Side-chain replacements in a nanobody against a PIN domain protein

Target, a PIN domain protein: MWLLDTNVLIECNKLETRPFKKSLTFTTILSLIEFPIASKYDEISVIYPSTIHYEQSFKNAVLLREKGNPLPTIDILIGTITVEKNLILVSNDIHFKSLQKIEPRLKIINSNVYIKNIQEL

Starting nanobody, numbered sequentially along its chain: EVQLVESGGGLVQPGGSLTLSCAASGFAVGNYIMAWYRQAPGKKRELVAYITPEGDTNYMDSVKGRFTISRDNAKNSVYLQMNSLRAEDTAVYYCAKIAFVTQTGEYEVRKYWGQGTLVTVSS

This is the structural model for those sequences.
């Protein structure tokens, strides 16, 4: 099951194919705040961060700074939620590789792989 | 080895009911997205319904309210209850395991199919 970041939502919104599947396609409320247009897609399940996501994100932020690789708060939260929910992050942002180094359970694919996978369902 | 064996197909009149069964071996059905697909003659195979490991279900629009997918983890089986059958439901129905696999560092969808069971809806 897949979690889409904001830029992937924007990219998919440009497609006529509506590459989303109910109960399989996720995003966060953070991405909807950045791109509210995507709220029209009933197929997309919206995740709201909980206390454990914020606590783990702070730990991840500390580790990232110790390694000289700080990330924006939203990116750390998205990656942290992805791991906790055992999802696959869909992102073209190479900066998530820094988060993968401190959290090897983080699974990432590009938008083109996601679109192919959703169409092949 | 992954195996999926569908059963319960047959000839039924419009408005009738059938229950399809899928017996799985080589994996636990509760750990994967399980699905029913169908293929009518001359048409592409299409997704009919799926159930997630969490138990969430989804259906194609034309079968909503008539078909129900369910799972029995103890019997390692998946079911499709089909009610109010129509002529357009005539197809070979396939059970599928949907897995996310990696061979090149990227996760791709892989579908494992059964042999199919024929459902014919006719007067």
């Amino acid at each position: 099951m897949w979690l889409l970041d904001t830029n992937v939502l924007i990219e998919c919104n440009k497609l006529e194919t509506r590459p989303f599947k109910k109960s399989l396609t996720f995003t966060t409320i953070l991405s909807l705040i950045e791109f509210p247009i995507a709220s029209k897609y009933d197929e997309i399940s919206v995740i709201y961060p909980s206390t454990i996501h914020y606590e783990q994100s702070f730990k991840n932020a500390v580790l990232l700074r110790e390694k000289g690789n700080p990330l924006p708060t939203i990116d750390i939260l998205i990656g942290t939620i992805t791991v906790e929910k055992n999802l696959i992050l869909v992102s073209n942002d190479i900066h998530f590789k820094s988060l993968q180094k401190i959290e090897p359970r983080l699974k990432i694919i590009n938008s083109n792989v996601y679109i192919k996978n959703i169409q092949e369902l | 080895e992954v195996q999926l064996v569908e059963s319960g197909g047959g000839l039924v009149q419009p408005g009738g009911s059938l229950t399809l069964s899928c017996a799985a071996s080589g994996f636990a059905v509760g750990n994967y997205i399980m699905a029913w697909y169908r293929q009518a003659p001359g048409k592409k195979r299409e997704l009919v319904a799926y159930i997630t490991p969490e138990g969430d279900t989804n259906y194609m629009d034309s079968v909503k309210g008539r078909f129900t997918i369910s799972r029995d983890n103890a019997k390692n089986s998946v079911y499709l209850q089909m009610n109010s059958l129509r002529a357009e439901d005539t197809a070979v129905y396939y059970c599928a395991k949907i897995a996310f696999v990696t061979q090149t560092g990227e996760y791709e969808v892989r579908k494992y199919w059964g042999q199919g069971t024929l459902v014919t809806v006719s007067s």

All structures and binding changes here were computed by structure prediction rather than measured.

1. The first candidate was N58Y+I98L. In the starting binder, the initial parent, N58 in CDR2 rested against target K22, and I98 in CDR3 against target L121. The variant probably bound worse, by the prediction. It could not be placed reliably on the target, and the loss could not be assigned to either replacement.

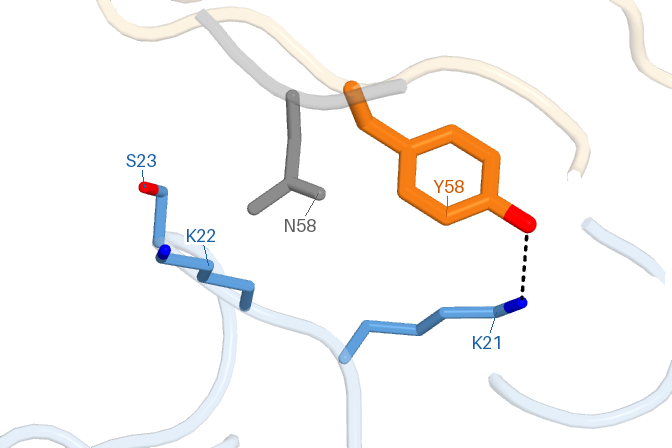
N58Y beside target K21, K22 and S23, with the old side chain gray, the new one orange and target residues blue. Here and below, any dashes link polar atoms that lie close in one sampled model; the text follows the consensus of the predictions, so the two can differ.

2. Y50L+D56F changed two CDR2 residues. Y50 had hydrogen-bonded to the backbone of target K22 and contacted target L24, while D56 lay against target S23. In the modelled complex, this candidate bound far less favorably than the parent. Its position was uncertain, but leucine lacks tyrosine's hydroxyl, so a lost hydrogen bond may have contributed.

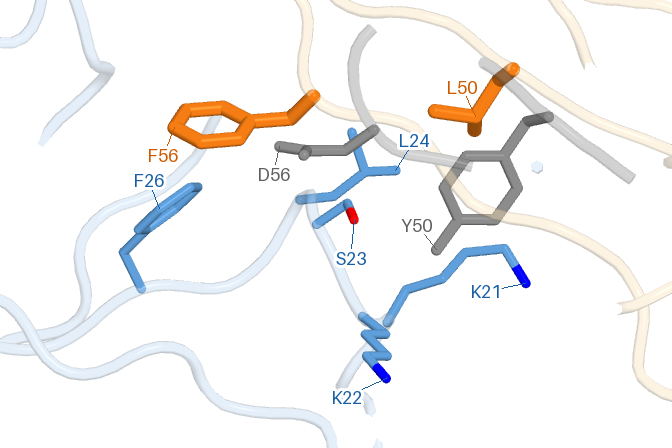
Y50L+D56F with target K21, K22, S23, L24 and F26.

3. N58M replaced only the asparagine beside target K22. According to the prediction, it bound worse than the parent. No dependable binding geometry emerged, though the result suggested that a hydrophobic side chain suited this polar spot poorly.

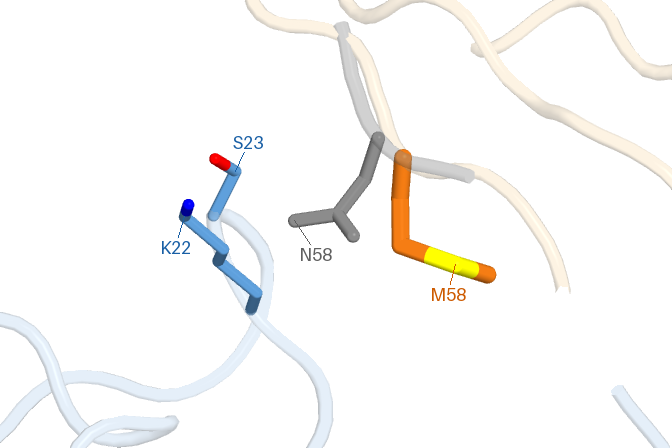
N58M with target K22 and S23.

4. N58E+E106V altered that same neighbor of target K22, along with a CDR3 glutamate that grazed target N110 and V113. The pair tended to leave predicted binding alone, and the parent stayed. E58 contacted target K22 and S23 and hydrogen-bonded to the serine, while V106 settled against target V113. Binder Y107 lost contact with target I109, perhaps offsetting those gains.

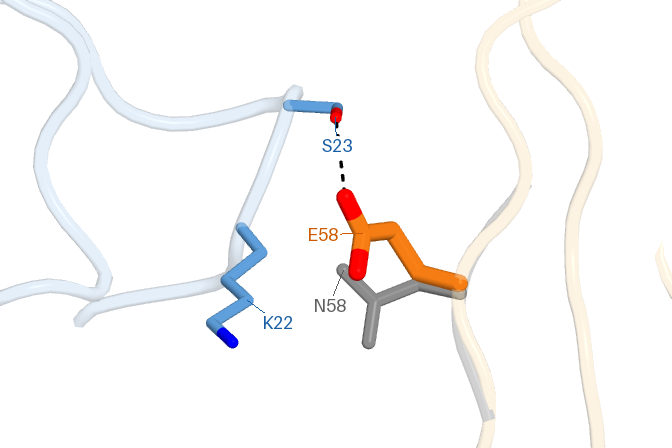
N58E with target K22 and S23.

5. E108L replaced a CDR3 glutamate that only brushed target N117. This candidate was predicted to engage the target far more strongly than the parent did, and it became the new parent. L108 itself only skimmed target V113 and N117, but binder V109 and K111 now pressed against target E120, with K111 forming a salt bridge. The benefit was plausibly indirect, with leucine helping the loop sit closer to E120.

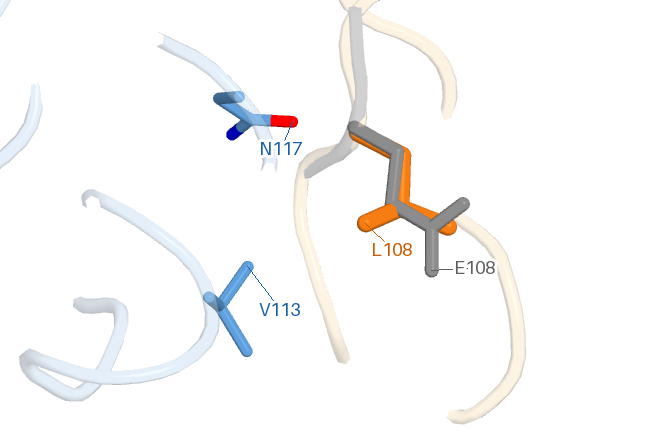
E108L with target V113 and N117.

6. Y50W+E106W replaced the tyrosine that met target L24 and the K22 backbone, and the glutamate now lying against target V113. The prediction was that this candidate probably bound far worse. It found no reliable placement. Tryptophan may have been unable to reproduce the hydrogen bond at position 50, although either bulky ring could have been responsible.

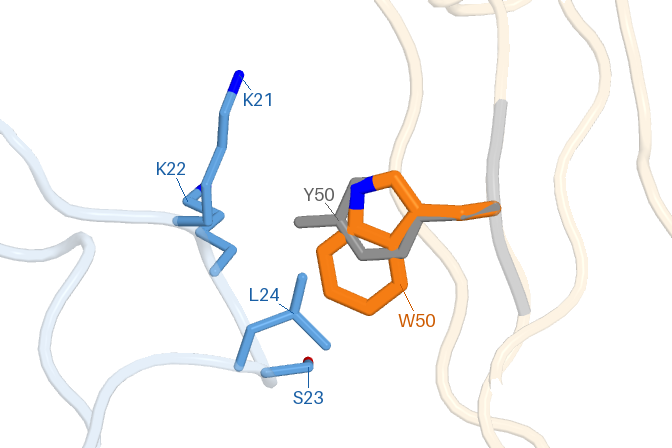
Y50W, laid onto the parent's pose, with target K21, K22, S23 and L24.

7. I33L changed a CDR1 residue that leaned on target L24. In the modelled complex, the candidate bound about as favorably as the parent and was not kept. L33 retained that contact, and binder P53 gained one with target M1. The two similarly sized hydrophobic side chains seemed interchangeable here.

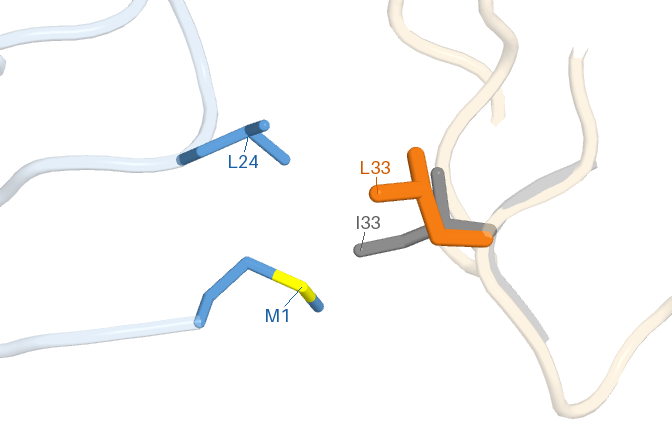
I33L with target M1 and L24.

8. E54D+K111A shortened two side chains. E54 in CDR2 had grazed target M1, while K111 in CDR3 held target E120 through packing, a salt bridge and a hydrogen bond to its backbone. According to the prediction, the candidate bound far worse than the parent. Neither new residue kept a consistent target contact, and binder V109 lost target E120, although framework L47 gained target L121. Losing contact with E120 was a plausible cause, but E54D was not tested separately.

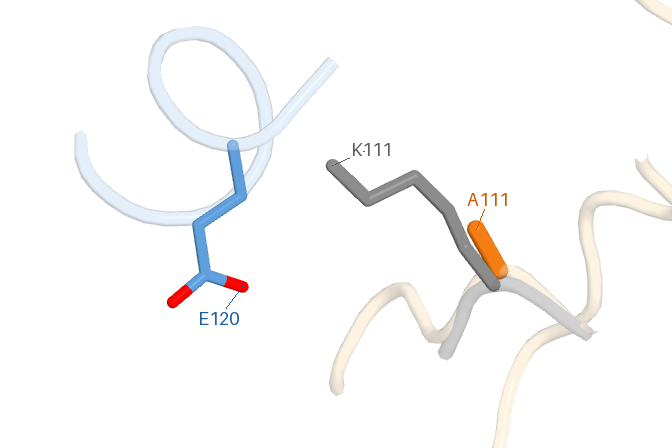
K111A with target E120.

9. L108I replaced the leucine that lightly touched target V113 and N117. It tended to worsen predicted binding. I108 made the same faint contacts, but binder V109 and K111 lost their packing with target E120, and the salt bridge disappeared. Isoleucine branches closer to the backbone, which may have shifted the loop.

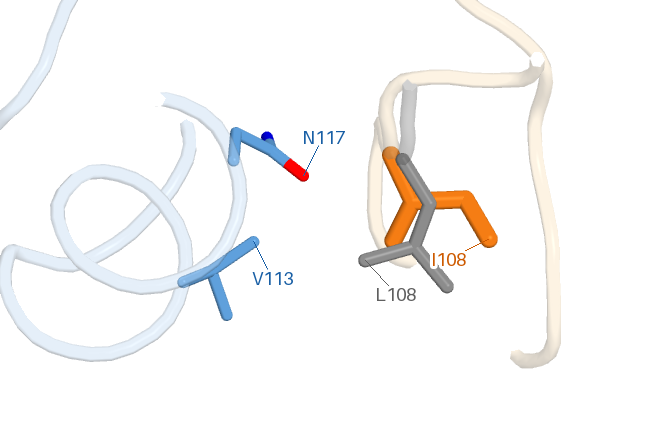
L108I with target V113 and N117.

10. N58L+Y107D changed the asparagine beside target K22 and a CDR3 tyrosine that lay across target I88, K107 and I109, its backbone hydrogen-bonded to target N117. The candidate was computed to engage the target far less strongly than the parent did. No trustworthy pose resulted. A small, charged aspartate presumably covered the tyrosine's largely nonpolar patch poorly, and N58L may have added to the loss.

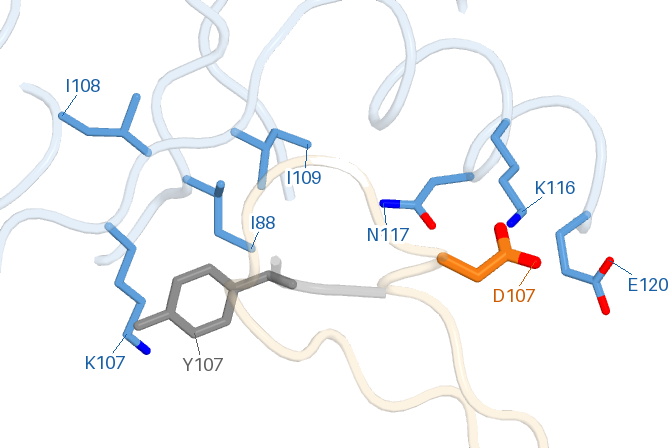
Y107D, laid onto the parent's pose, with target I88, K107, I108, I109, K116, N117 and E120.

11. F100I+T102L lay within CDR3, where F100 contacted target W2 and I88 and T102 had no lasting target partner. By the prediction, the candidate probably bound better, and both replacements were carried forward. I100 kept the same partners, and L102 still had none. The contacts did not explain the gain or show which replacement produced it.

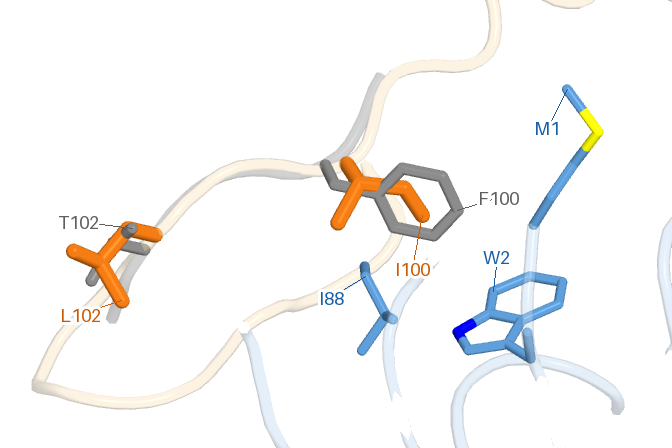
F100I+T102L with target M1, W2 and I88.

12. I33L+K111I replaced the isoleucine against target L24 and the lysine bonded to target E120. In the modelled complex, this candidate bound more favorably than the parent and took its place. L33 reached target M1 as well as L24, and binder N58 gained hydrogen bonds to target S23 and the K22 backbone. I111 only grazed target E120, so the salt bridge was dispensable in this setting. Since I33L alone had been neutral in an earlier parent, the gain may have depended on K111I or on the combination.

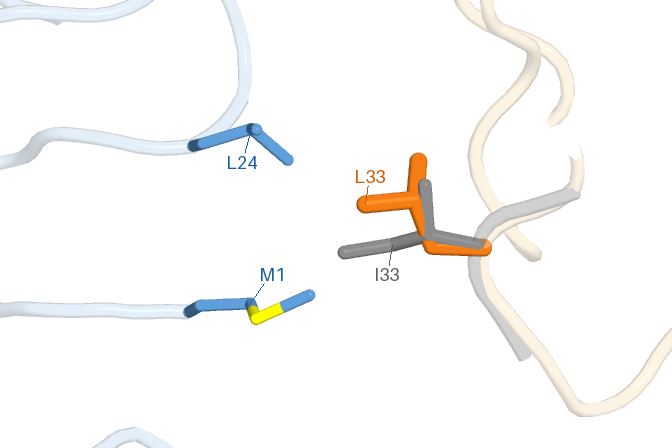
I33L with target M1 and L24.

13. Y107F removed the hydroxyl from the binder ring spanning target I88, K107 and I109. According to the prediction, it bound much like the parent, which was retained. F107 lost target I88 but kept the other two and the backbone hydrogen bond to target N117. The ring apparently mattered more than its hydroxyl.

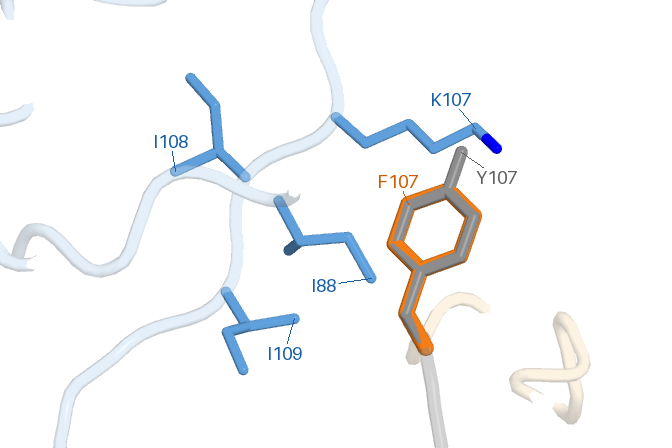
Y107F with target I88, K107, I108 and I109.

14. D56F+I98Y put aromatic rings where D56 had met target S23 and I98 had met target L121. The pair tended to worsen predicted binding greatly. The binder's placement became uncertain. Crowding at either site was possible, but neither replacement was tested alone.

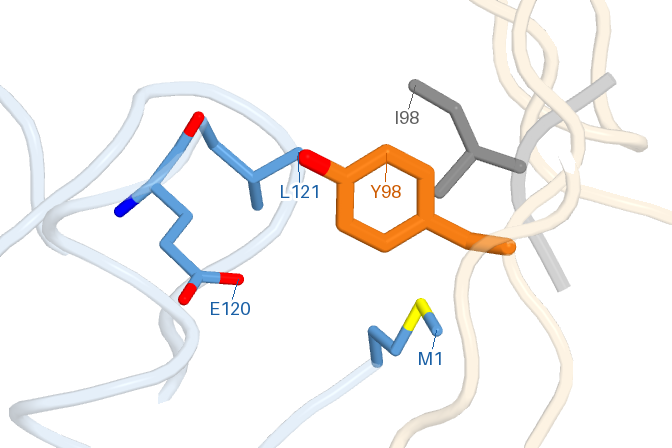
I98Y with target M1, E120 and L121.

15. T52I changed a CDR2 threonine in glancing contact with target S23 and L24. The candidate was predicted to engage the target about as strongly as the parent did, and was set aside. I52 fitted against target S23, but a nonpolar contact with a small polar residue probably offered little.

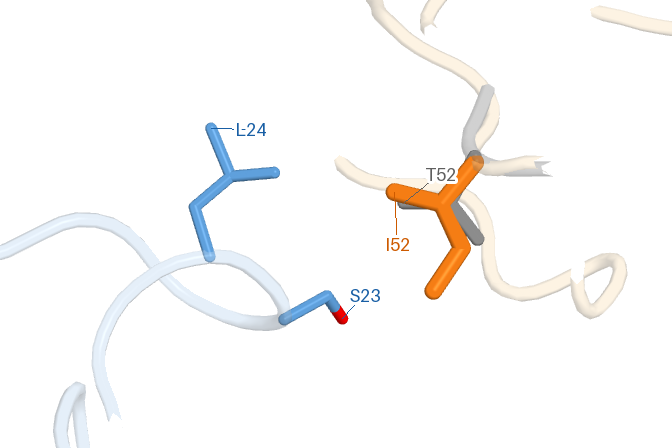
T52I with target S23 and L24.

16. E106M+Y107E replaced a glutamate that brushed target I109 and V113, and the tyrosine covering target I88, K107 and I109. As modelled, the candidate probably bound far worse. M106 had no consistent partner, E107 kept only target I109 and the backbone hydrogen bond to target N117, and binder V109 lost target E120. As in candidate 10, exchanging the ring for an acid was a likely cause, though again not an isolated one.

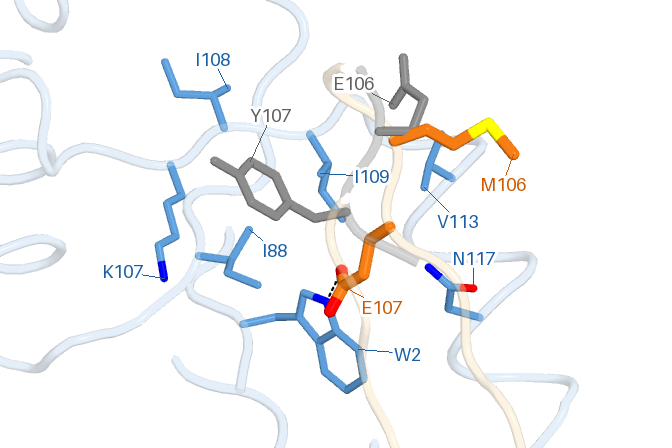
E106M+Y107E with target W2, I88, K107, I108, I109, V113 and N117.

17. L108M replaced the leucine that skimmed target V113 and N117. In the modelled complex, it bound about as favorably as the parent, which stayed. M108 rested against target V113. Like leucine, methionine is hydrophobic and unbranched near the backbone, so it may have supported the same loop shape.

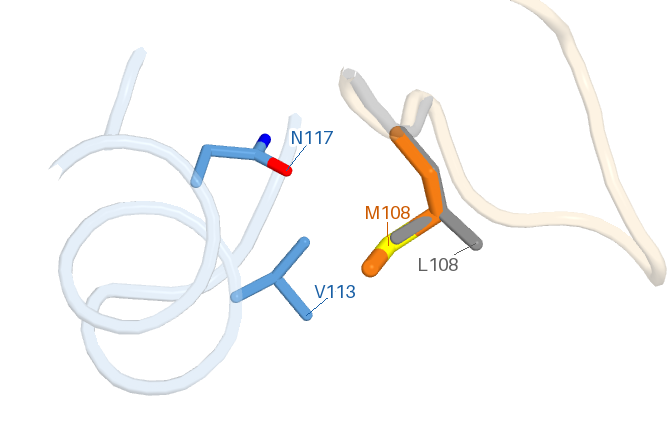
L108M with target V113 and N117.

The best design overall was candidate 12, carrying I33L+F100I+T102L+E108L+K111I. It was predicted to bind far better than the start, with a confidently modelled interface.

Final sequence: EVQLVESGGGLVQPGGSLTLSCAASGFAVGNYLMAWYRQAPGKKRELVAYITPEGDTNYMDSVKGRFTISRDNAKNSVYLQMNSLRAEDTAVYYCAKIAIVLQTGEYLVRIYWGQGTLVTVSS

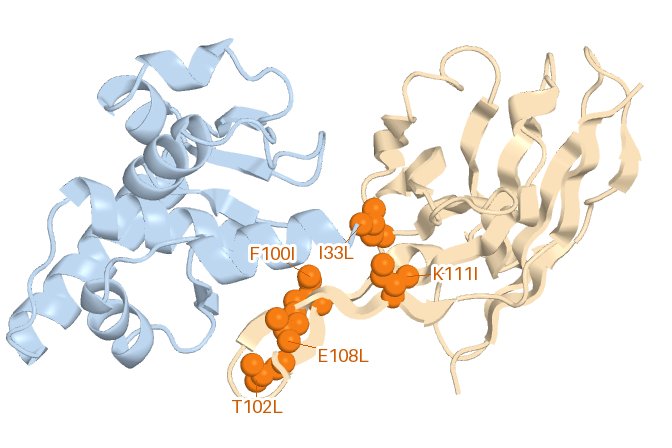
The whole final complex, with the target pale blue, the binder pale orange and side chains that differ from the start as orange spheres.

Against this target, the predictions favored a largely hydrophobic CDR3 face. Binder I100 covered target M1, W2 and I88, binder V109 met target W2, N117 and E120, and binder I98 and framework Y37 contacted target L121. Binder position 107 did best with an aromatic ring over target K107 and I109, while the backbones of binder residues 107 and 109 hydrogen-bonded to target N117. The clearest single preference was at binder position 108, where leucine or methionine was favored over glutamate or isoleucine despite little direct contact.

Around target K22, S23 and L24, the predictions favored a binder with leucine or isoleucine at 33, tyrosine at 50, the original aspartate at 56 and a polar hydrogen-bonding residue at 58. They disfavored methionine at 58. On the weaker evidence of paired replacements, they also argued against leucine or tyrosine at 58, leucine or tryptophan at 50, aromatic rings at 56 or 98, acids at 107 and alanine at 111.